User: How does a nanobody grip a surface that mixes acidic side chains, greasy patches and an exposed strand edge? The target is a dynein light chain from Echinostomatoidea.

Target: MDETSAVVQGCTMSDEMLEDAVFTAAEAMEKFEQNRDVATYIKREFDRKHSETWHCIVGRDYGSFISHEAEHFVDFKSGDRAVLLYRTC

Starting nanobody: QVQLVESGGGLVQPGGSLRLSCAASGFLLSAYRSSWVRQAPGEGFEWVSSIDRDGSTKDGDSAKGRFTTSRDDAKNTLYLQMSNLQPEDTGVYYCATLYYKPNYLRVISWGQGTQVTVSS

Computed backbone of the complex, before any changes:
Amino acid sequence: MDETSAVVQGCTMSDEMLEDAVFTAAEAMEKFEQNRDVATYIKREFDRKHSETWHCIVGRDYGSFISHEAEHFVDFKSGDRAVLLYRTC
Amino acid sequence: QVQLVESGGGLVQPGGSLRLSCAASGFLLSAYRSSWVRQAPGEGFEWVSSIDRDGSTKDGDSAKGRFTTSRDDAKNTLYLQMSNLQPEDTGVYYCATLYYKPNYLRVISWGQGTQVTVSS
């Protein structure tokens, strides 16, 4: 898979917010080795930019089912890692 | 294979101008939405502007009417004309395109970026 691309698995957020999520994840993965640190960085950046409260999961093989605020959800693959990012009130 | 290559960055003095280019191959830019995104040193990513399939543009707050995004369909190239540049505009500028591969696979791709430095 191309290092300069992300494959969207599911998304209800705007195109601008989606781009922000994908680029934020790419930055986090350059800065940190551990998936927990990557997820922490993404969550904190989204809380700062887009208002609380965001949640983020980063991993390679997991199932998930979550409830989220309308239009505040994305699930994408960046390389071999999946990123789940969503907001709750 | 989709490829996006940014160019046109460089060192410029405050108040100066630069024109960034993003050459696309493997798809037609006119068929999809494209954006300019930037990252300042030590900062997160910031959306700068976007251009839709019909050529209409939408700018982020930081551009403040100083930047103009355009597309040359004959050259399959996206442009960002920047004017009245200030030190806070320093960073790496990326172009990104949201497109579809076969089987409705939705993909975002971006280039390696081009460095813009605004300093006296």

Advisor: Such a surface invites charge pairing, nonpolar packing and backbone hydrogen bonds. Here the target presents Asp15, Glu16, Glu19, Val22 and Phe23 on a helix, beside a strand running from Ser5 to Gln9. Every structure and binding effect discussed is computed, not measured. Numbering is sequential, without an antibody scheme, and each mutant alters the nanobody and is compared with the reference, the best design so far.

User: In CDR3, Arg106 pairs backbones with target Val8, packs against it and forms a salt bridge with Asp15. What does p.Arg106Gly do?

Advisor: It ranks far lower, and no reliable pose emerges. Losing the side chain while loosening the backbone probably removes an anchor.

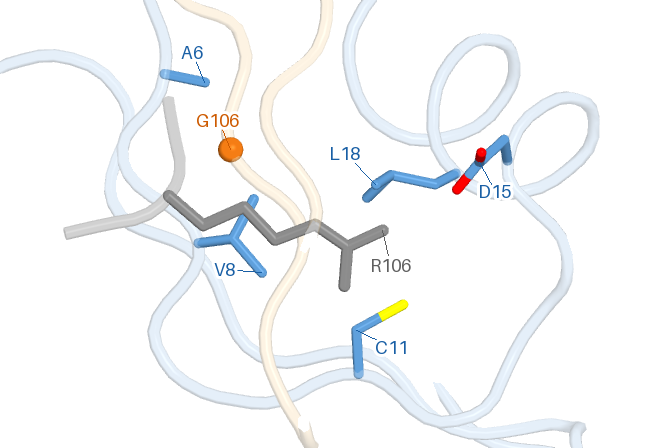
The p.Arg106Gly mutant is overlaid on the reference pose near target Val8 and Asp15, with the old side chain gray, the new residue orange and the target blue. These views use one predicted model apiece and draw its polar contacts as dashes; the description keeps to bonds found in a majority of the models.

User: What about p.Tyr32Gln, at a CDR1 residue with no lasting target contact?

Advisor: This mutant ranks higher and becomes the reference. Gln32 makes no lasting contact either, though binder Gln112 gains a hydrogen bond to the backbone of target Met1. Any benefit seems indirect.

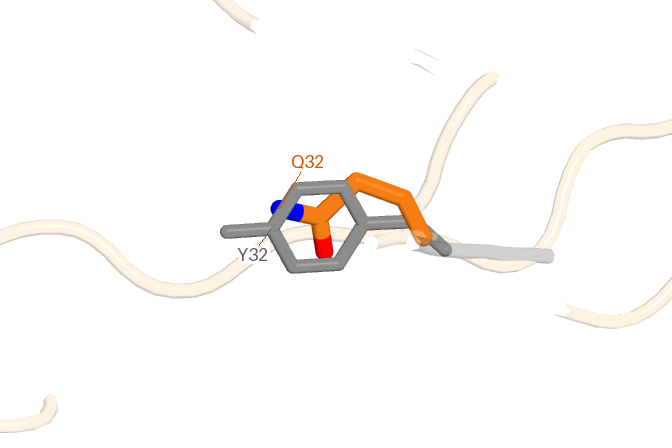
The p.Tyr32Gln site is shown, with no target residue close enough to draw.

User: Val107 and Ser109 only graze the target, around Thr4 to Val7. How do p.Val107Tyr and p.Ser109Lys fare together?

Advisor: The pair ranks lower. Tyr107 packs against target Val7 and Lys109 hydrogen-bonds to Thr4, but binder Arg33 loses its salt bridge to target Asp15. The added bulk may disturb the fit, though neither change is isolated.

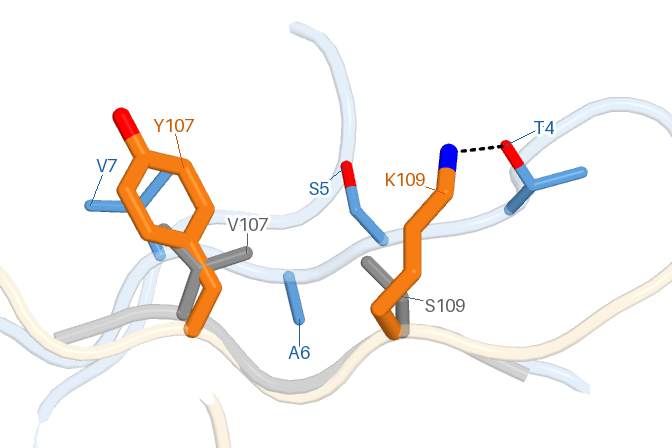
Changes p.Val107Tyr and p.Ser109Lys appear beside target Thr4 to Val7.

User: And p.Leu29Ala? That CDR1 leucine has no steady hold on the target.

Advisor: It ranks higher, so it is carried forward. Ala29 also stays clear, while binder Gln1 gains hydrogen bonds to target Thr4 and Ser5, and binder Arg33 loses its Asp15 salt bridge. The loop may settle differently, but the contacts give no clear cause.

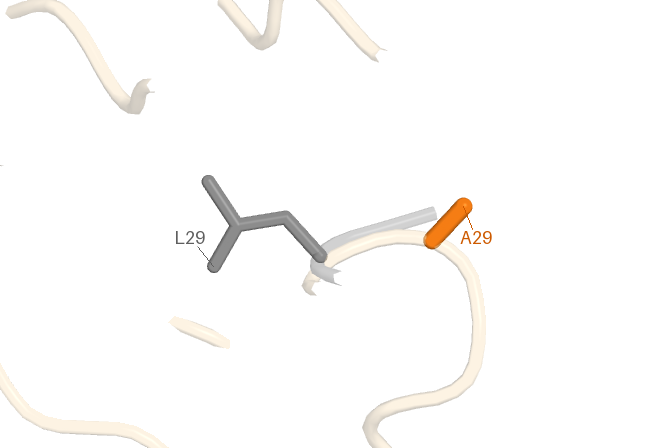
The p.Leu29Ala site is shown without target residues, none being nearby.

User: Suppose p.Ser34Ala, which lacks a stable contact, accompanies p.Arg106Lys, at the residue holding target Val8 and Asp15?

Advisor: The ranking is about level, and the reference stays. Ala34 remains out of contact, and Lys106 reproduces arginine's backbone pairing, packing and salt bridge. Either long, positive side chain appears to serve.

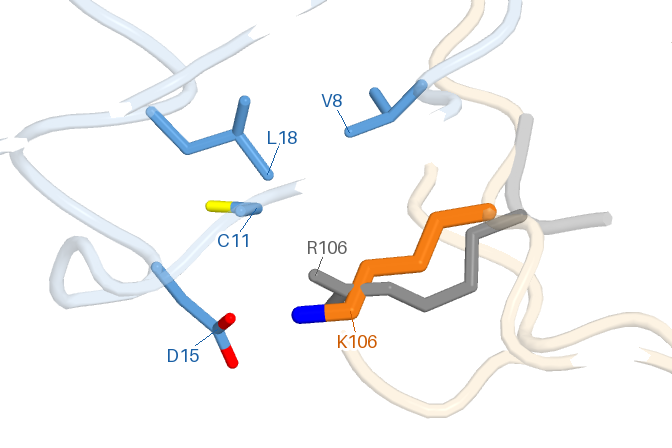
Change p.Arg106Lys is shown with target Val8, Cys11, Asp15 and Leu18.

User: Gln32 now just brushes target Asp15. What happens with p.Gln32Pro?

Advisor: It ranks much the same and is not kept. Proline has no persistent contact, which suggests that glutamine's touch matters little.

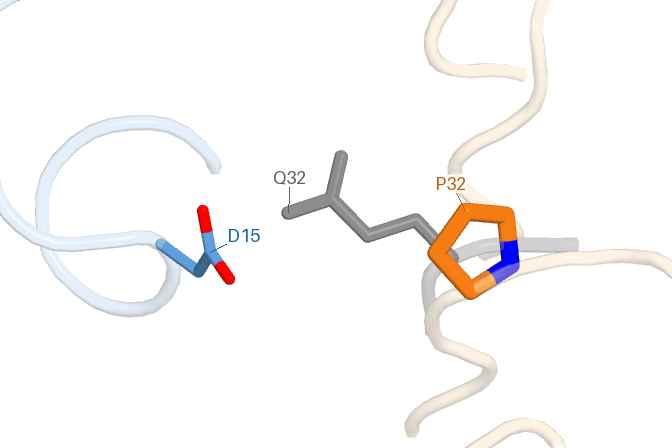
Change p.Gln32Pro is shown near target Asp15.

User: Arg33 in CDR1 lies against target Asp15 and Glu16, with salt bridges to Glu16 and Glu19. What of p.Arg33Tyr?

Advisor: That mutant ranks much lower. Tyrosine rests against Asp15 and Glu19, but a neutral ring cannot form salt bridges, the likely loss on so acidic a patch.

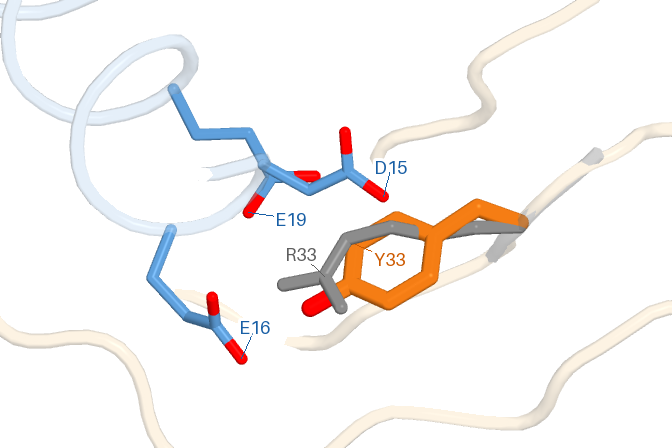
Change p.Arg33Tyr faces target Asp15, Glu16 and Glu19.

User: Ile108 in CDR3 pairs backbones with target Ala6 and contacts Ala6, Glu19 and Val22. How does p.Ile108Glu compare?

Advisor: It ranks lower. The backbone pairing survives, as does packing against Glu19 and Val22, but the new carboxylate sits near Glu19's. Repulsion and partial burial of a charge could both contribute.

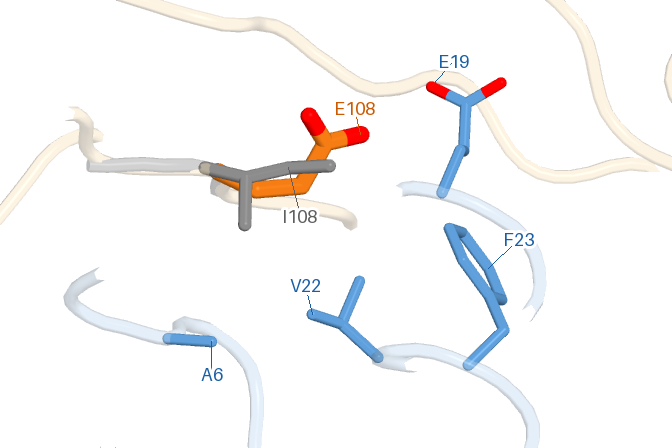
Change p.Ile108Glu is shown among target Ala6, Glu19, Val22 and Phe23.

User: Ala96, at the base of CDR3, sits against target Phe23. What about p.Ala96Leu?

Advisor: The ranking falls sharply. Leucine touches Glu19 as well as Phe23, while binder Leu98 loses contact with target Leu18. The space probably fits only a small side chain.

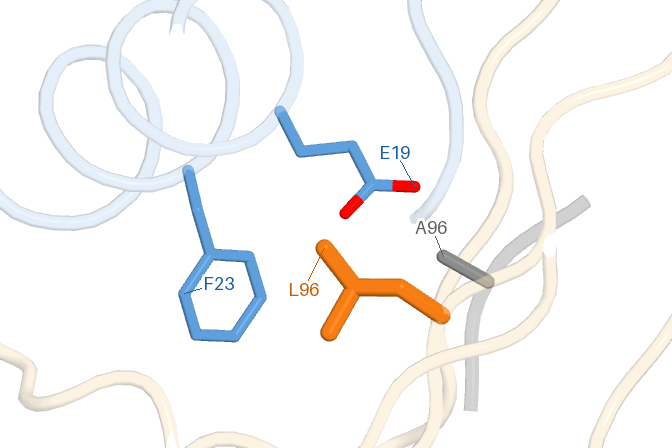
Change p.Ala96Leu appears beside target Glu19 and Phe23.

User: Leu105 rests on target Val7, and Ile108 on Ala6, Glu19 and Val22. What if p.Leu105Phe joins p.Ile108Lys?

Advisor: Together they rank far lower. Phe105 reaches target Val7 and Gln9. Lys108 forms a salt bridge with Glu19 but leaves Val22, and binder Arg33 exchanges its Glu16 and Glu19 bridges for Asp15. Lysine may compete with Arg33, although phenylalanine could share the blame.

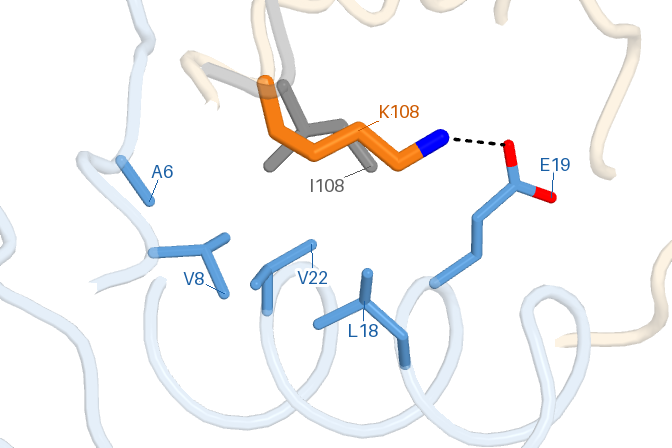
Change p.Ile108Lys is shown with target Ala6, Val8, Leu18, Glu19 and Val22.

User: And p.Leu105Ile with p.Ser109Gly, where leucine contacts target Val7 and serine skims Thr4 and Ser5?

Advisor: There is little difference in rank, so the reference stands. Ile105 only grazes Val7 and Val8, and Gly109 skims the same residues as serine. Neither original side chain seems essential.

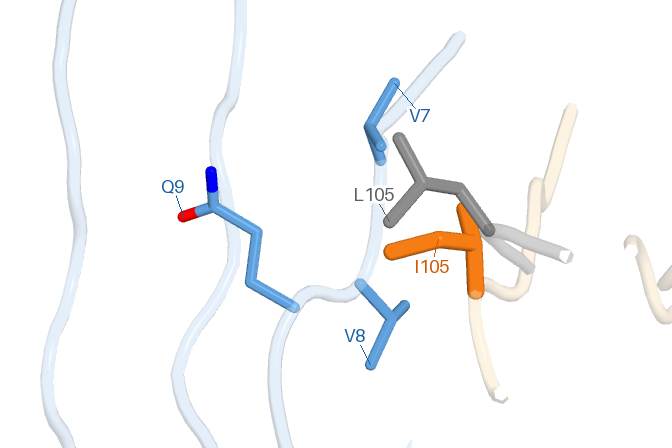
Change p.Leu105Ile lies alongside target Val7, Val8 and Gln9.

User: Returning to Ala96 against target Phe23, what does p.Ala96Ile give?

Advisor: A much lower rank. Like leucine, isoleucine reaches Glu19 as well as Phe23, and binder Leu98 parts from target Leu18. With either shape, crowding is the likely problem.

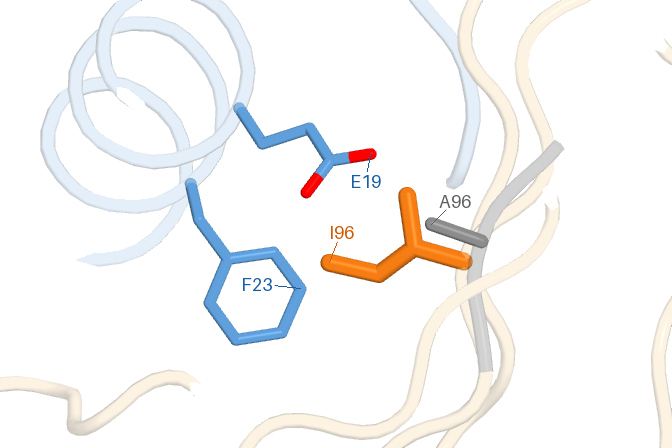
Change p.Ala96Ile is shown near target Glu19 and Phe23.

User: How about p.Arg33Asp, replacing the arginine that bridges to target Glu16 and Glu19?

Advisor: It ranks lower. Aspartate puts a negative charge near Asp15 and Glu19. Since neutral tyrosine fares even worse, losing arginine probably matters more than repulsion alone.

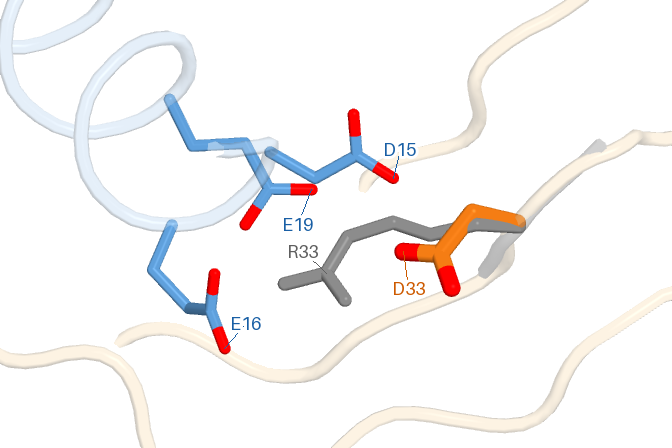
Change p.Arg33Asp faces target Asp15, Glu16 and Glu19.

User: Leu98 touches target Leu18, while Ile108 pairs backbones with Ala6. What follows from p.Leu98Phe plus p.Ile108Pro?

Advisor: This mutant ranks far lower. The pose shifts, Phe98 meets target Glu19, Pro108 has no steady contact, and binder Arg106 loses its pairing with target Val8. Proline lacks an amide hydrogen and plausibly breaks the strand pairing, though its effect is not isolated.

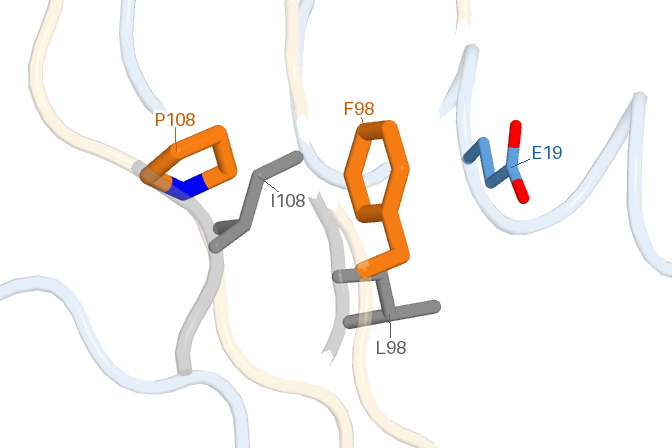
Changes p.Leu98Phe and p.Ile108Pro appear near target Glu19, with the earlier binder overlaid on the new pose.

User: What does p.Arg106Asn do to the position holding target Val8 and Asp15?

Advisor: It lowers the rank. Asparagine keeps the backbone pairing and packing with Val8 but has no salt bridge, and a new hydrogen bond from binder Tyr100 to Asp15 apparently cannot compensate. Alongside the lysine mutant, this points to positive charge.

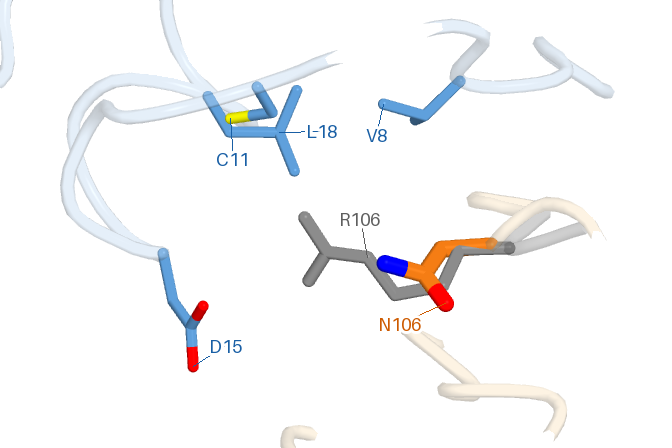
Change p.Arg106Asn is shown with target Val8, Cys11, Asp15 and Leu18.

User: Consider p.Leu98Tyr with p.Lys101Asn in CDR3. The leucine contacts target Leu18, and the lysine holds nothing steadily.

Advisor: The combination ranks higher and becomes the reference. Tyr98 hydrogen-bonds to target Glu19 and the backbone of Asp15, while Asn101 just brushes Val7. Binder Ile108 now packs against Leu18 instead of Ala6 and Glu19. Tyrosine's hydroxyl plausibly suits this polar spot, but the credit belongs to the pair.

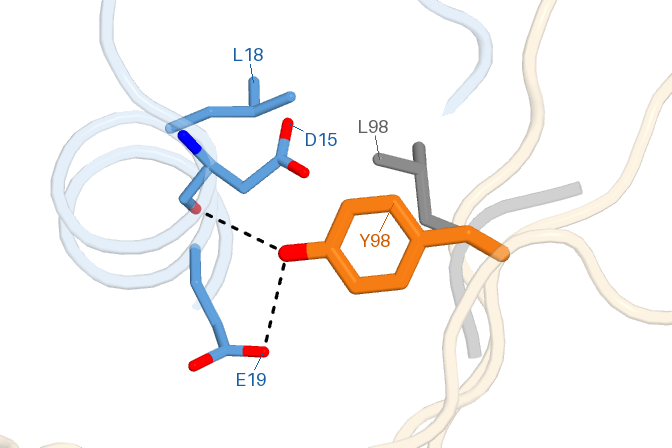
Change p.Leu98Tyr sits among target Asp15, Leu18 and Glu19.

User: In this reference, Arg33 bridges to target Asp15, Glu16 and Glu19. How does p.Arg33Tyr fare here?

Advisor: It ranks lower. Tyrosine merely leans against Asp15, so the missing salt bridges again seem responsible.

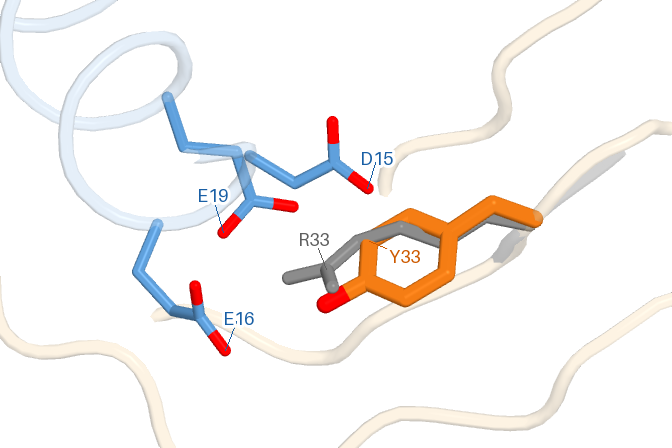
Change p.Arg33Tyr is shown in this background with target Asp15, Glu16 and Glu19.

User: Which design comes out on top?

Advisor: The one carrying p.Leu29Ala, p.Tyr32Gln, p.Leu98Tyr and p.Lys101Asn. It ranks far higher than the start, with a confidently predicted interface.

Final nanobody: QVQLVESGGGLVQPGGSLRLSCAASGFLASAQRSSWVRQAPGEGFEWVSSIDRDGSTKDGDSAKGRFTTSRDDAKNTLYLQMSNLQPEDTGVYYCATYYYNPNYLRVISWGQGTQVTVSS

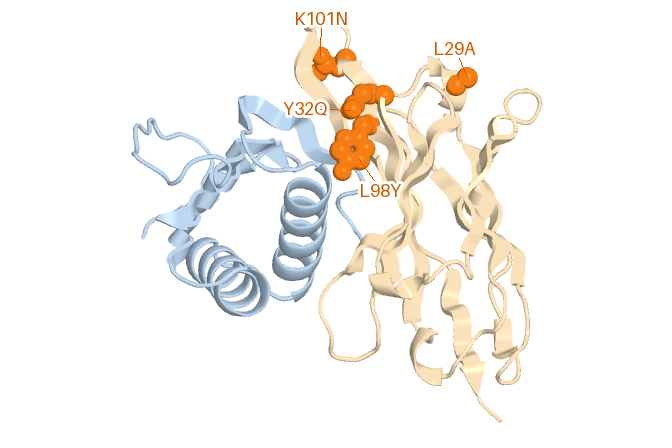
The final complex shows the target in pale blue, the binder in pale orange and the changed side chains as orange spheres.

User: So what does this target want from a binder?

Advisor: The predictions favor positive side chains facing its acidic helix: arginine at binder position 33, and arginine or lysine at 106. They favor backbone pairing from binder 106 and 108 to target Val8 and Ala6, with nonpolar isoleucine at 108 and small alanine at 96 against target Phe23. Binder Val37, Phe45, Tyr94 and Trp110 also surround Phe23, though no mutant tests them.

Tyr98, accompanied by Asn101, offers hydrogen bonds to the helix, while Ala29 and Gln32 seem to help indirectly. The predictions argue against losing the positive charge at 33 or 106, enlarging 96, and placing charge or proline at 108, although only glutamate there is tested alone.